# Mutating a minibinder against a Halomonas PAS domain-containing protein

The target was a PAS domain-containing protein from Halomonas sp.

Target sequence: MSIGPVELAHFWDLSPTGHAVVDEHGILLAANRTLANWMEEPPAALIGSPASELFTPTSRVLYLGLLAYRLAVGSRAEEIHLELAIPGGIPMPVLCSGRRIRYQGAHLVLLTLQEFSRKHAFEKEILEARQASEQHLKQREAR

Starting minibinder sequence: MTQEEVYEKLKKPLKLFKKKPKEVVLEAMKKVLKQFNKKYGKVFSEKEVDYILKAAKKEMKKMEKKKKK

A model of the two together, with the target as the first chain:
């Protein structure tokens, strides 16, 4: 069996992980079918928009302030928890990783977005309940 | 694991932006990041904290422009 460039492009599109290519200005140059399906848009509709706009406002802060910074200084960012802003739906938690590369005299960022499982979201709720007890008391006392 | 907790704790200050000055929201976010570093060890460098706060400031400016329009 021989796997060439055409087949690899097709496999990228079918990957269970979301994939994107972002230019040095933060603009989406490519998105695979999986990511586009999550966003409920064709890939062509995502291209040309800032990659940060894939995410909720809180996630944009971490995307721009943490993930992008780590890519700039170390060319890699691993497993940053973000949420995709789903049109008309509940925000979708993902683990976002990235790598900065050089291509034709410019820098590009390759992003992967891995969907969280419901089991993982449940574990997060348990941890939140423990931490939120102190803040619940403050909230009630502030009135 | 620990980044899940940071994400959730940062939601609260950003929700308050509608009701509080940007400086108050930024200070609350800074306190969250400092408390997180104390609780779990230095997870964020000083430069990372600075960049997160810069990004938050920019995001809040975007929110102000949309309210004016």
């Amino acid at each position: 069996m021989s796997i060439g460039p055409v087949e690899l492009a097709h496999f990228w599109d079918l990957s269970p992980t979301g994939h994107a290519v972002v230019d040095e200005h933060g603009i989406l140059l490519a998105a695979n079918r999986t990511l586009a399906n999550w966003m409920e848009e064709p890939p062509a509709a995502l291209i040309g928009s800032p990659a940060s706009e894939l995410f909720t406002p809180t996630s944009r802060v971490l995307y721009l302030g943490l993930l992008a910074y780590r890519l700039a200084v170390g060319s890699r960012a691993e497993e940053i928890h973000l949420e995709l802003a789903i049109p008309g739906g509940i925000p979708m938690p993902v683990l976002c990783s990235g790598r900065r590369i050089r291509y034709q005299g410019a820098h590009l960022v390759l992003l992967t977005l891995q969907e969280f499982s419901r089991k993982h979201a449940f574990e997060k709720e348990i941890l939140e309940a423990r931490q939120a007890s102190e803040q619940h008391l403050k909230q009630r006392e502030a009135r | 694991m620990t980044q899940e907790e940071v994400y959730e704790k940062l939601k609260k200050p950003l929700k308050l932006f509608k009701k509080k000055p940007k400086e108050v929201v930024l200070e609350a976010m800074k306190k969250v990041l400092k408390q997180f570093n104390k609780k779990y060890g230095k997870v964020f460098s000083e430069k990372e904290v600075d960049y997160i706060l810069k990004a938050a400031k920019k995001e809040m400016k975007k929110m102000e422009k949309k309210k004016k329009k």

All structures, and all verdicts on whether a mutation helped, hurt or left binding unchanged, were computed rather than measured.

## 1. E59D

Glu59, in the binder's third helix, lay against the target's Arg60 and Val61 and formed a salt bridge with Arg60. Replacing it with aspartate was predicted to weaken binding. The variant could not be placed reliably on the target. Aspartate keeps the charge but is one carbon shorter, so reach probably mattered here.

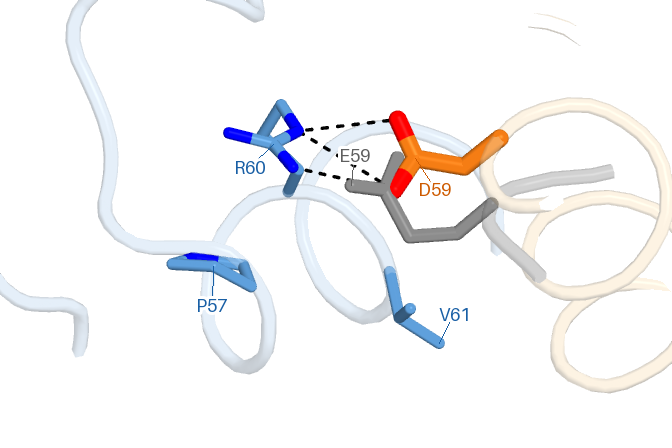
E59D near the target's Pro57, Arg60 and Val61, with the old side chain gray, the new one orange and target residues blue. Throughout, dashed lines are the polar contacts of just the one model drawn; the discussion ignores those that don't recur across predictions.

## 2. E48L

Binder Glu48, also in the third helix, touched the target's Leu66 and Tyr69 and paired with its Arg70. The mutation to leucine was computed to be strongly unfavorable, and no dependable complex emerged. Leucine could suit the two nonpolar neighbors, but it cannot form a salt bridge, which may explain the loss.

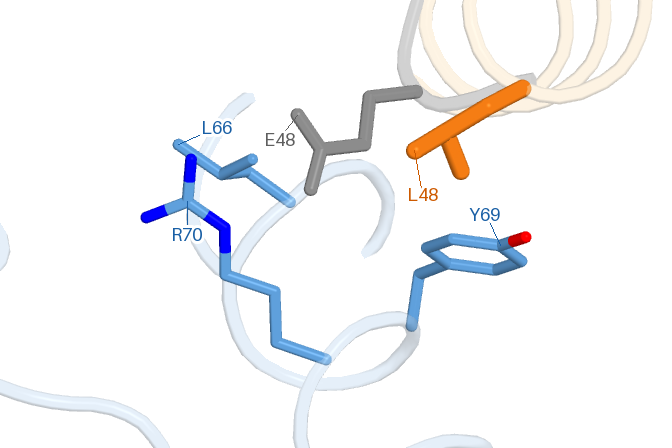
E48L overlaid on the parent's pose, with target Leu66, Tyr69 and Arg70.

## 3. Y51I

Tyr51 of the binder's third helix rested on the target's Gly65 and Tyr69. With isoleucine there, the variant was inferior by the score, and its position on the target was uncertain. Glycine leaves an open patch on a helix, which a broad, flat ring plausibly covers better than a branched side chain.

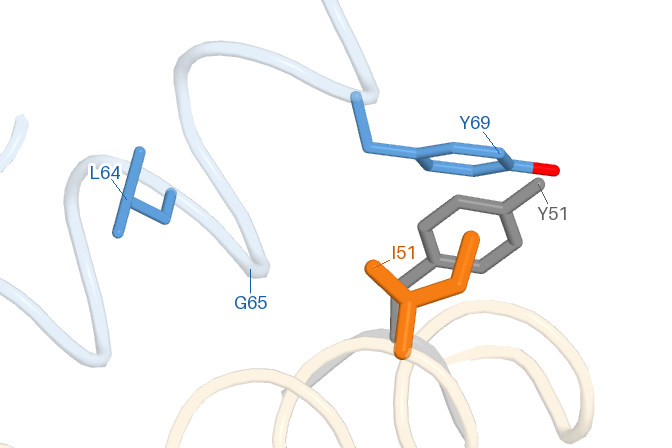
Y51I beside target Leu64, Gly65 and Tyr69.

## 4. Y51Q

The same binder tyrosine, lying over target Gly65 and Tyr69, became glutamine. This was predicted to diminish binding sharply, again without a trustworthy arrangement of the two chains. Glutamine can hydrogen bond, as tyrosine can, but lacks its wide nonpolar face, which was probably the more useful feature.

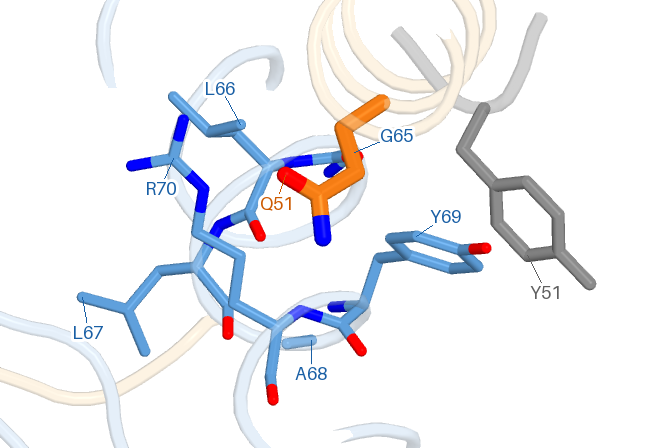
Y51Q overlaid on the parent's pose, with the target's Gly65 through Arg70.

## 5. A56Y

Ala56, in the binder's third helix, touched only the target's Val61. Tyrosine in its place was predicted to weaken binding greatly. No reliable complex was found, but crowding was a likely cause: where a methyl group already reaches the target, there may be no room for a ring.

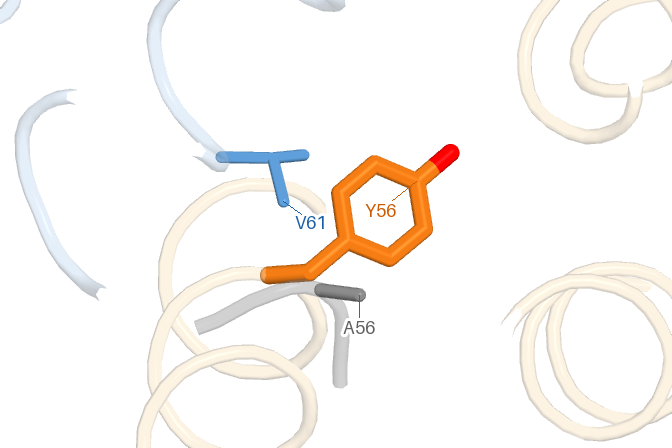
A56Y next to target Val61.

## 6. E5D+L14V

Both mutations fell in the binder's first helix, where Glu5 had no lasting contact with the target and Leu14 met its Thr58. The pair was computed to be unfavorable and left the binding geometry unresolved. Valine has less reach than leucine, and both new residues suit helices less well than the old ones, so either could have been responsible.

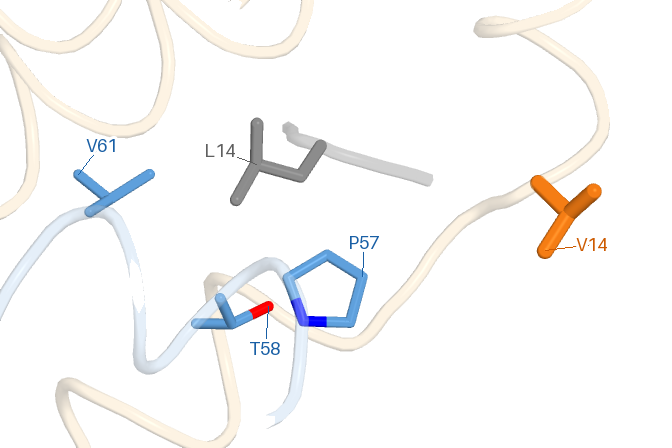
L14V overlaid on the parent's pose, with target Pro57, Thr58 and Val61.

## 7. Y7H

Tyr7, in the binder's first helix, hydrogen bonded to the target's Thr56 and Glu83 and pressed against Thr58, Ser59, Leu62 and Glu83. Histidine at this position was predicted to boost binding greatly, and the variant became the parent sequence.

His7 kept the packing partners, added target His81, and traded both hydrogen bonds for one to Ser59. Binder Leu14 also gained contact with target Pro57. The smaller polar ring may have fitted better between the target's helix and strand, letting the binder's own helix settle closer.

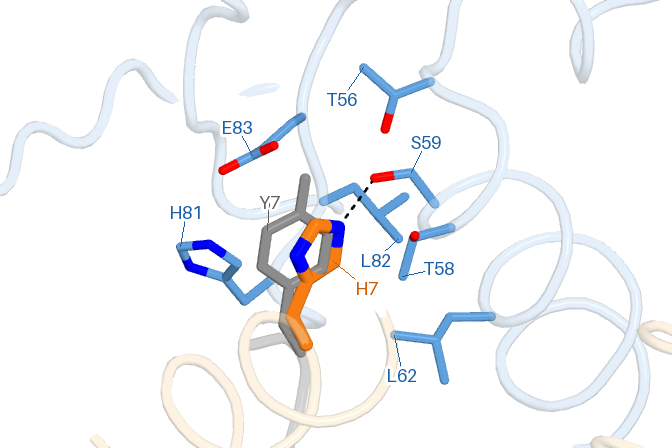
Y7H among target Thr56, Thr58, Ser59, Leu62, His81 and Glu83.

## 8. L14M+K47Q

In the new parent sequence, binder Leu14 touched the target's Pro57 and Thr58, while Lys47, in the third helix, leaned on target Tyr69. Changing them to methionine and glutamine made the variant far inferior by the score. With no credible model of the complex, this variant could not show which mutation did the damage.

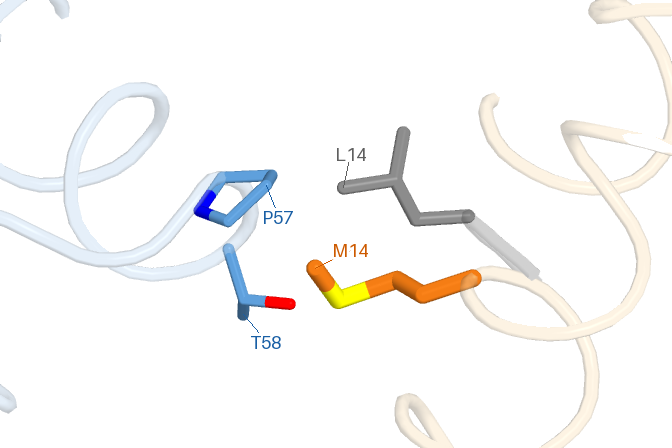
L14M from the double mutant, overlaid on the parent's pose, with target Pro57 and Thr58.

## 9. L14M

Here methionine replaced binder Leu14, the neighbor of target Pro57 and Thr58, with no other mutation. It was computed to be highly unfavorable, and the binder again had no reliable placement. L14M was thus enough to account for the previous result, leaving the effect of K47Q unknown. Leucine's particular shape may have fitted this spot better than a longer, more flexible chain.

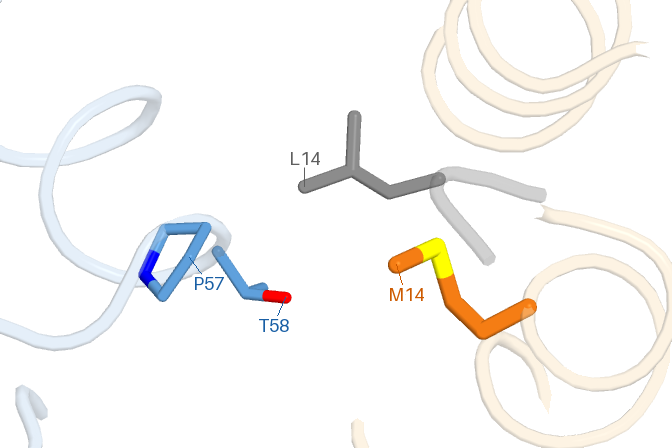
L14M alone, overlaid on the parent's pose, with target Pro57 and Thr58.

## 10. E4K+A55E

Glu4, in the binder's first helix, touched the target's His81 and Phe116 and formed a salt bridge with Arg118. Ala55, in the third helix, sat against target Val61 and Leu64. Together, the mutations were predicted to diminish binding severely, and no convincing complex formed. Either was a plausible cause: Lys4 would face a like charge, and Glu55 would bring a charge into a nonpolar patch.

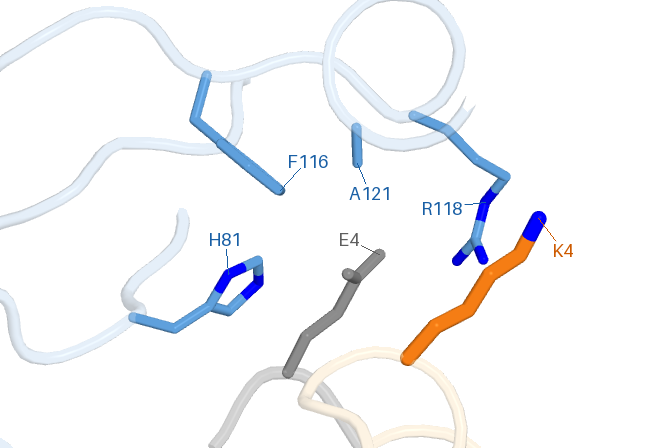
E4K overlaid on the parent's pose, with target His81, Phe116, Arg118 and Ala121.

## 11. K62R

Lys62, late in the binder's third helix, lay close to the target's Arg60, another positive charge. The mutation to arginine was predicted to strengthen binding and was carried forward with Y7H. Arg62 still sat near that like charge, so the contacts did not explain the gain. Arginine spreads its charge more widely and stacks more readily than lysine, which might have made the neighbor easier to tolerate.

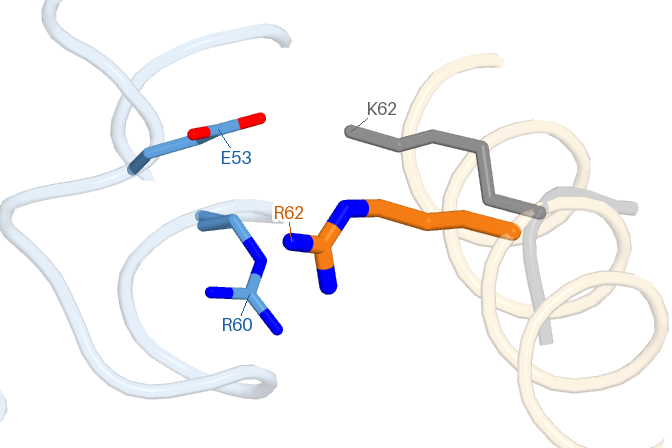
K62R with target Glu53 and Arg60.

## 12. Y51H

Histidine replaced binder Tyr51, which still covered the target's Gly65 and Tyr69. The variant was much inferior to the parent sequence by the score. The binder shifted, and His51 held no persistent contact. Binder Gln3, Glu4 and Lys47 also lost their respective links to target Ile80, Arg118 and Tyr69. A smaller, more polar ring was apparently not enough, suggesting that tyrosine helped seat the whole binder.

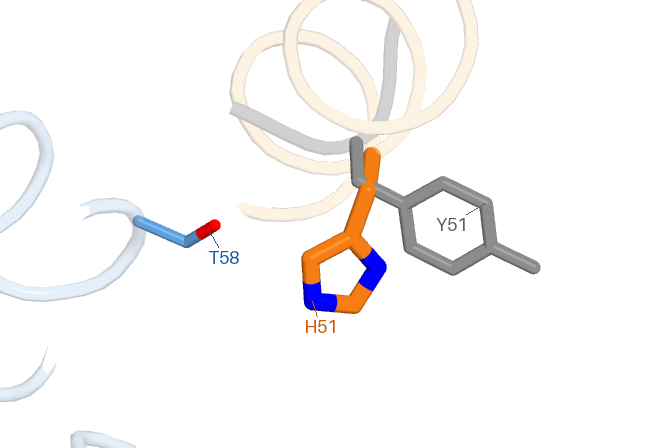
Y51H with the parent binder overlaid on the variant's pose, and target Thr58 drawn.

## 13. F44L

Phe44, in the loop before the binder's third helix, rested against the target's Leu66. Leucine there was predicted to weaken binding substantially. The binder moved, and Leu44 only grazed target Arg70. Both side chains are hydrophobic, so phenylalanine's size and shape were probably what secured the contact with Leu66.

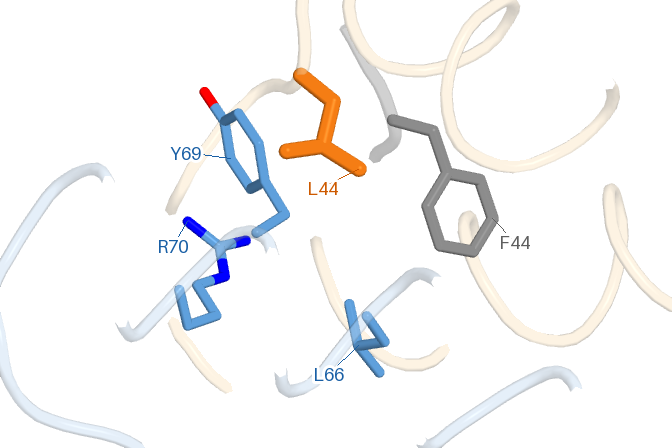
F44L near target Leu66, Tyr69 and Arg70.

## 14. Q3L

Gln3, at the start of the binder's first helix, touched Ile80 on a target strand. Its mutation to leucine was computed to be very unfavorable, with no dependable binding geometry. That one nonpolar contact did not explain the result. The glutamine amide may have served the nearby strand backbone in a way leucine could not.

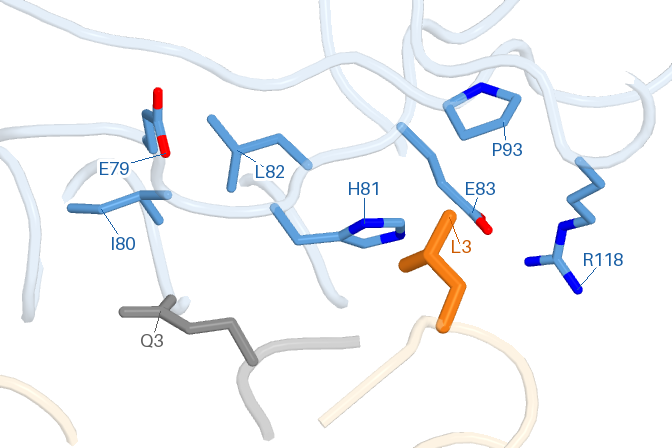
Q3L overlaid on the parent's pose, with target Glu79 through Glu83, Pro93 and Arg118.

## 15. I52Y

Ile52, in the binder's third helix, nestled against the target's Leu62, Gly65 and Leu66. Tyrosine was predicted to diminish binding markedly, and the complex could not be modelled with confidence. The site was probably too snug and nonpolar for a long ring tipped with a hydroxyl.

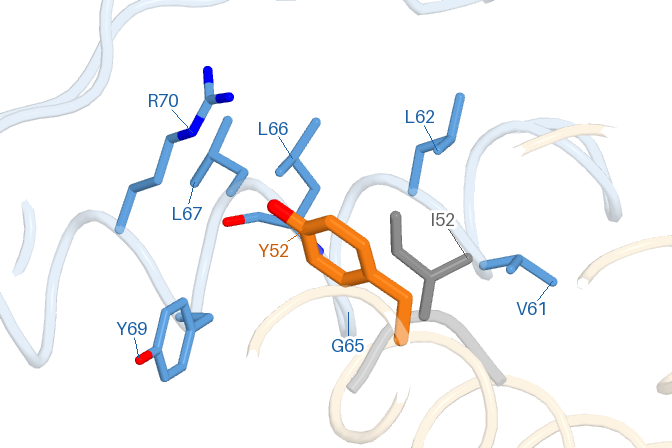
I52Y overlaid on the parent's pose, with target Val61, Leu62, Gly65, Leu66 and Tyr69.

## 16. E48D+Y51H

Binder Glu48 touched the target's Leu66, Tyr69 and Arg70, forming a salt bridge with the last, and binder Tyr51 lay over Gly65 and Tyr69. The double mutant was computed to be strongly unfavorable and had no reliable placement. Y51H alone had already been costly, so this showed only that the shorter acid did not rescue it.

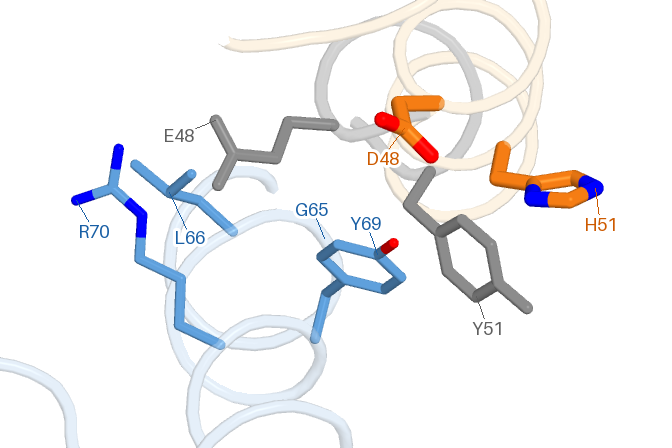
E48D+Y51H overlaid on the parent's pose, with target Gly65, Leu66, Tyr69 and Arg70.

## 17. H7N

Binder His7 hydrogen bonded to the target's Ser59 and also touched Thr58, Leu62, His81 and Glu83. Asparagine was predicted to weaken binding. Asn7 kept the Ser59 bond and the Leu62 contact and added a bond to the His81 backbone, while binder Val6 reached target Leu62. However, the packing with Thr58 and Glu83 disappeared. Histidine seemed to strike a balance, filling the site better than asparagine with less bulk than tyrosine.

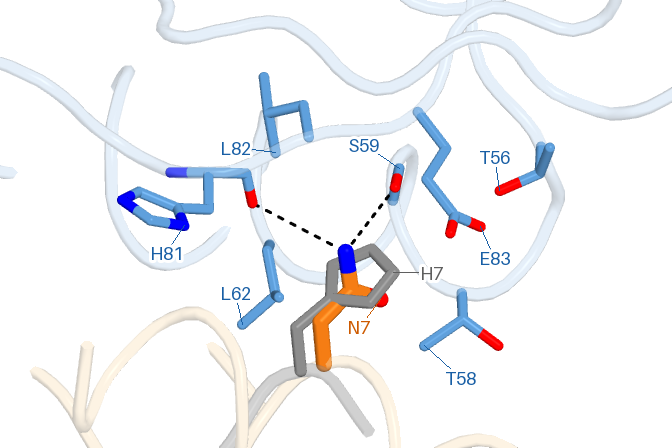
H7N among target Thr58, Ser59, Leu62, His81 and Glu83.

## 18. V43L+Y51H

Val43, in the binder's loop, made only slight contact with the target's Arg70, while binder Tyr51 rested on Gly65 and Tyr69. With leucine and histidine in their places, the variant was far inferior by the score, and its position was unresolved. Losing Tyr51 could account for this, so the effect of V43L remained unknown.

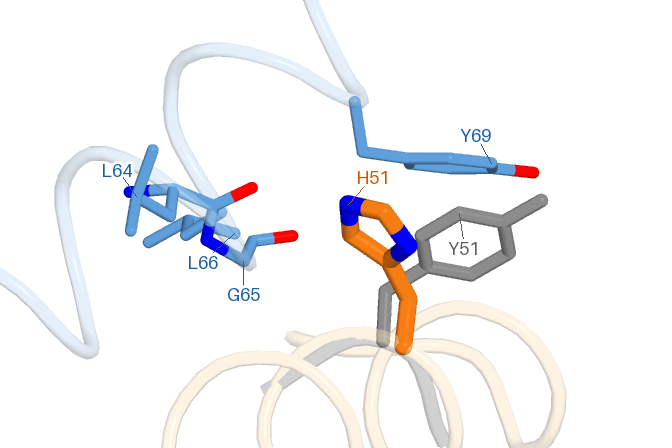
Y51H from the double mutant, overlaid on the parent's pose, with target Leu64, Gly65, Leu66 and Tyr69.

## 19. P13V+K61E

Neither Pro13, in the binder's first helix, nor Lys61, in its third, made sustained contact with the target. The two mutations together were predicted to boost binding and were kept. The new residues also stayed off the interface, so contacts offered no explanation. Removing a proline may have steadied the helix bearing His7 and Leu14, and glutamate may have eased repulsion in a lysine-rich stretch. Neither mutation was tested alone.

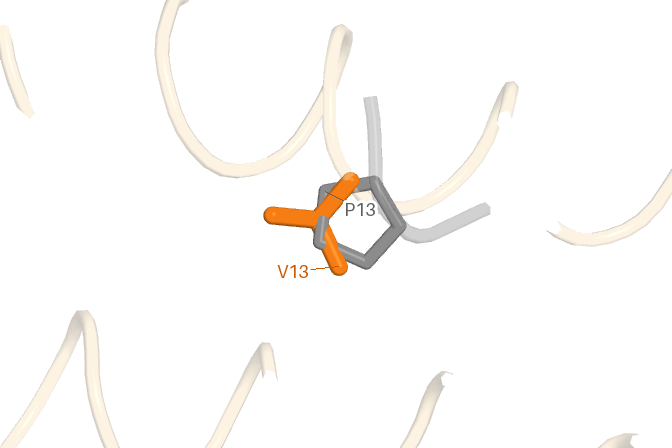
P13V, with no target residue close enough to be drawn.

## The resulting design

The best design carried Y7H+P13V+K61E+K62R and was predicted to bind far more strongly than the starting minibinder.

Final sequence: MTQEEVHEKLKKVLKLFKKKPKEVVLEAMKKVLKQFNKKYGKVFSEKEVDYILKAAKKEMERMEKKKKK

Its interface was modelled with confidence. Binder Arg62 now lay against target Arg60 and formed a salt bridge with Glu53, a possible reason for arginine's advantage. Binder Gln3 hydrogen bonded to the backbone of target His81, which leucine's side chain could not have done.

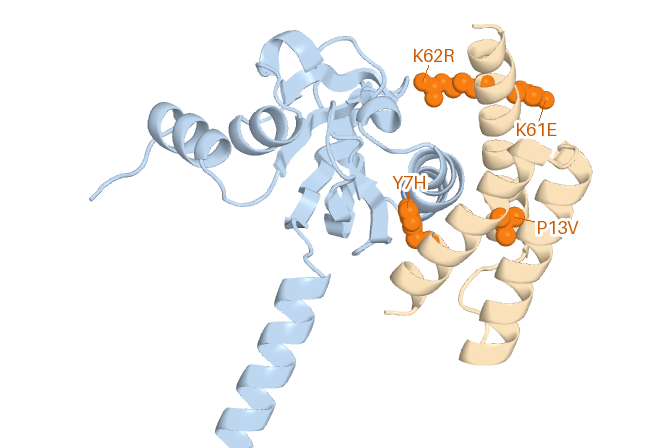
The final complex, with the target pale blue, the binder pale orange and side chains that differ from the start shown as orange spheres.

## What the predictions favor for this target

The predictions favored a binder that covered the target's helical surface from Pro57 to Arg70 and reached the strand around His81. On the binder's first helix, they preferred histidine at position 7 for packing and a hydrogen bond to target Ser59, glutamine at 3 beside the strand, and leucine at 14 against target Pro57 and Thr58.

On the binder's loop and third helix, they favored large aromatic residues at 44 and 51, with phenylalanine against target Leu66 and tyrosine over Gly65 and Tyr69. Isoleucine at 52 and alanine at 56 suited the close nonpolar contacts. Binder glutamates at 48 and 59 paired with target Arg70 and Arg60, and arginine was preferred to lysine at 62. Glu4 and Ala55 were retained, though they were only ever mutated together.

The changes to avoid, by these predictions, were removing the acid at 48, shortening it at 59, shrinking the aromatics at 44 and 51, putting tyrosine at 52 or 56, and making position 3 hydrophobic. Even a mild swap such as L14M could be costly, while a pair of mutations away from the interface could help.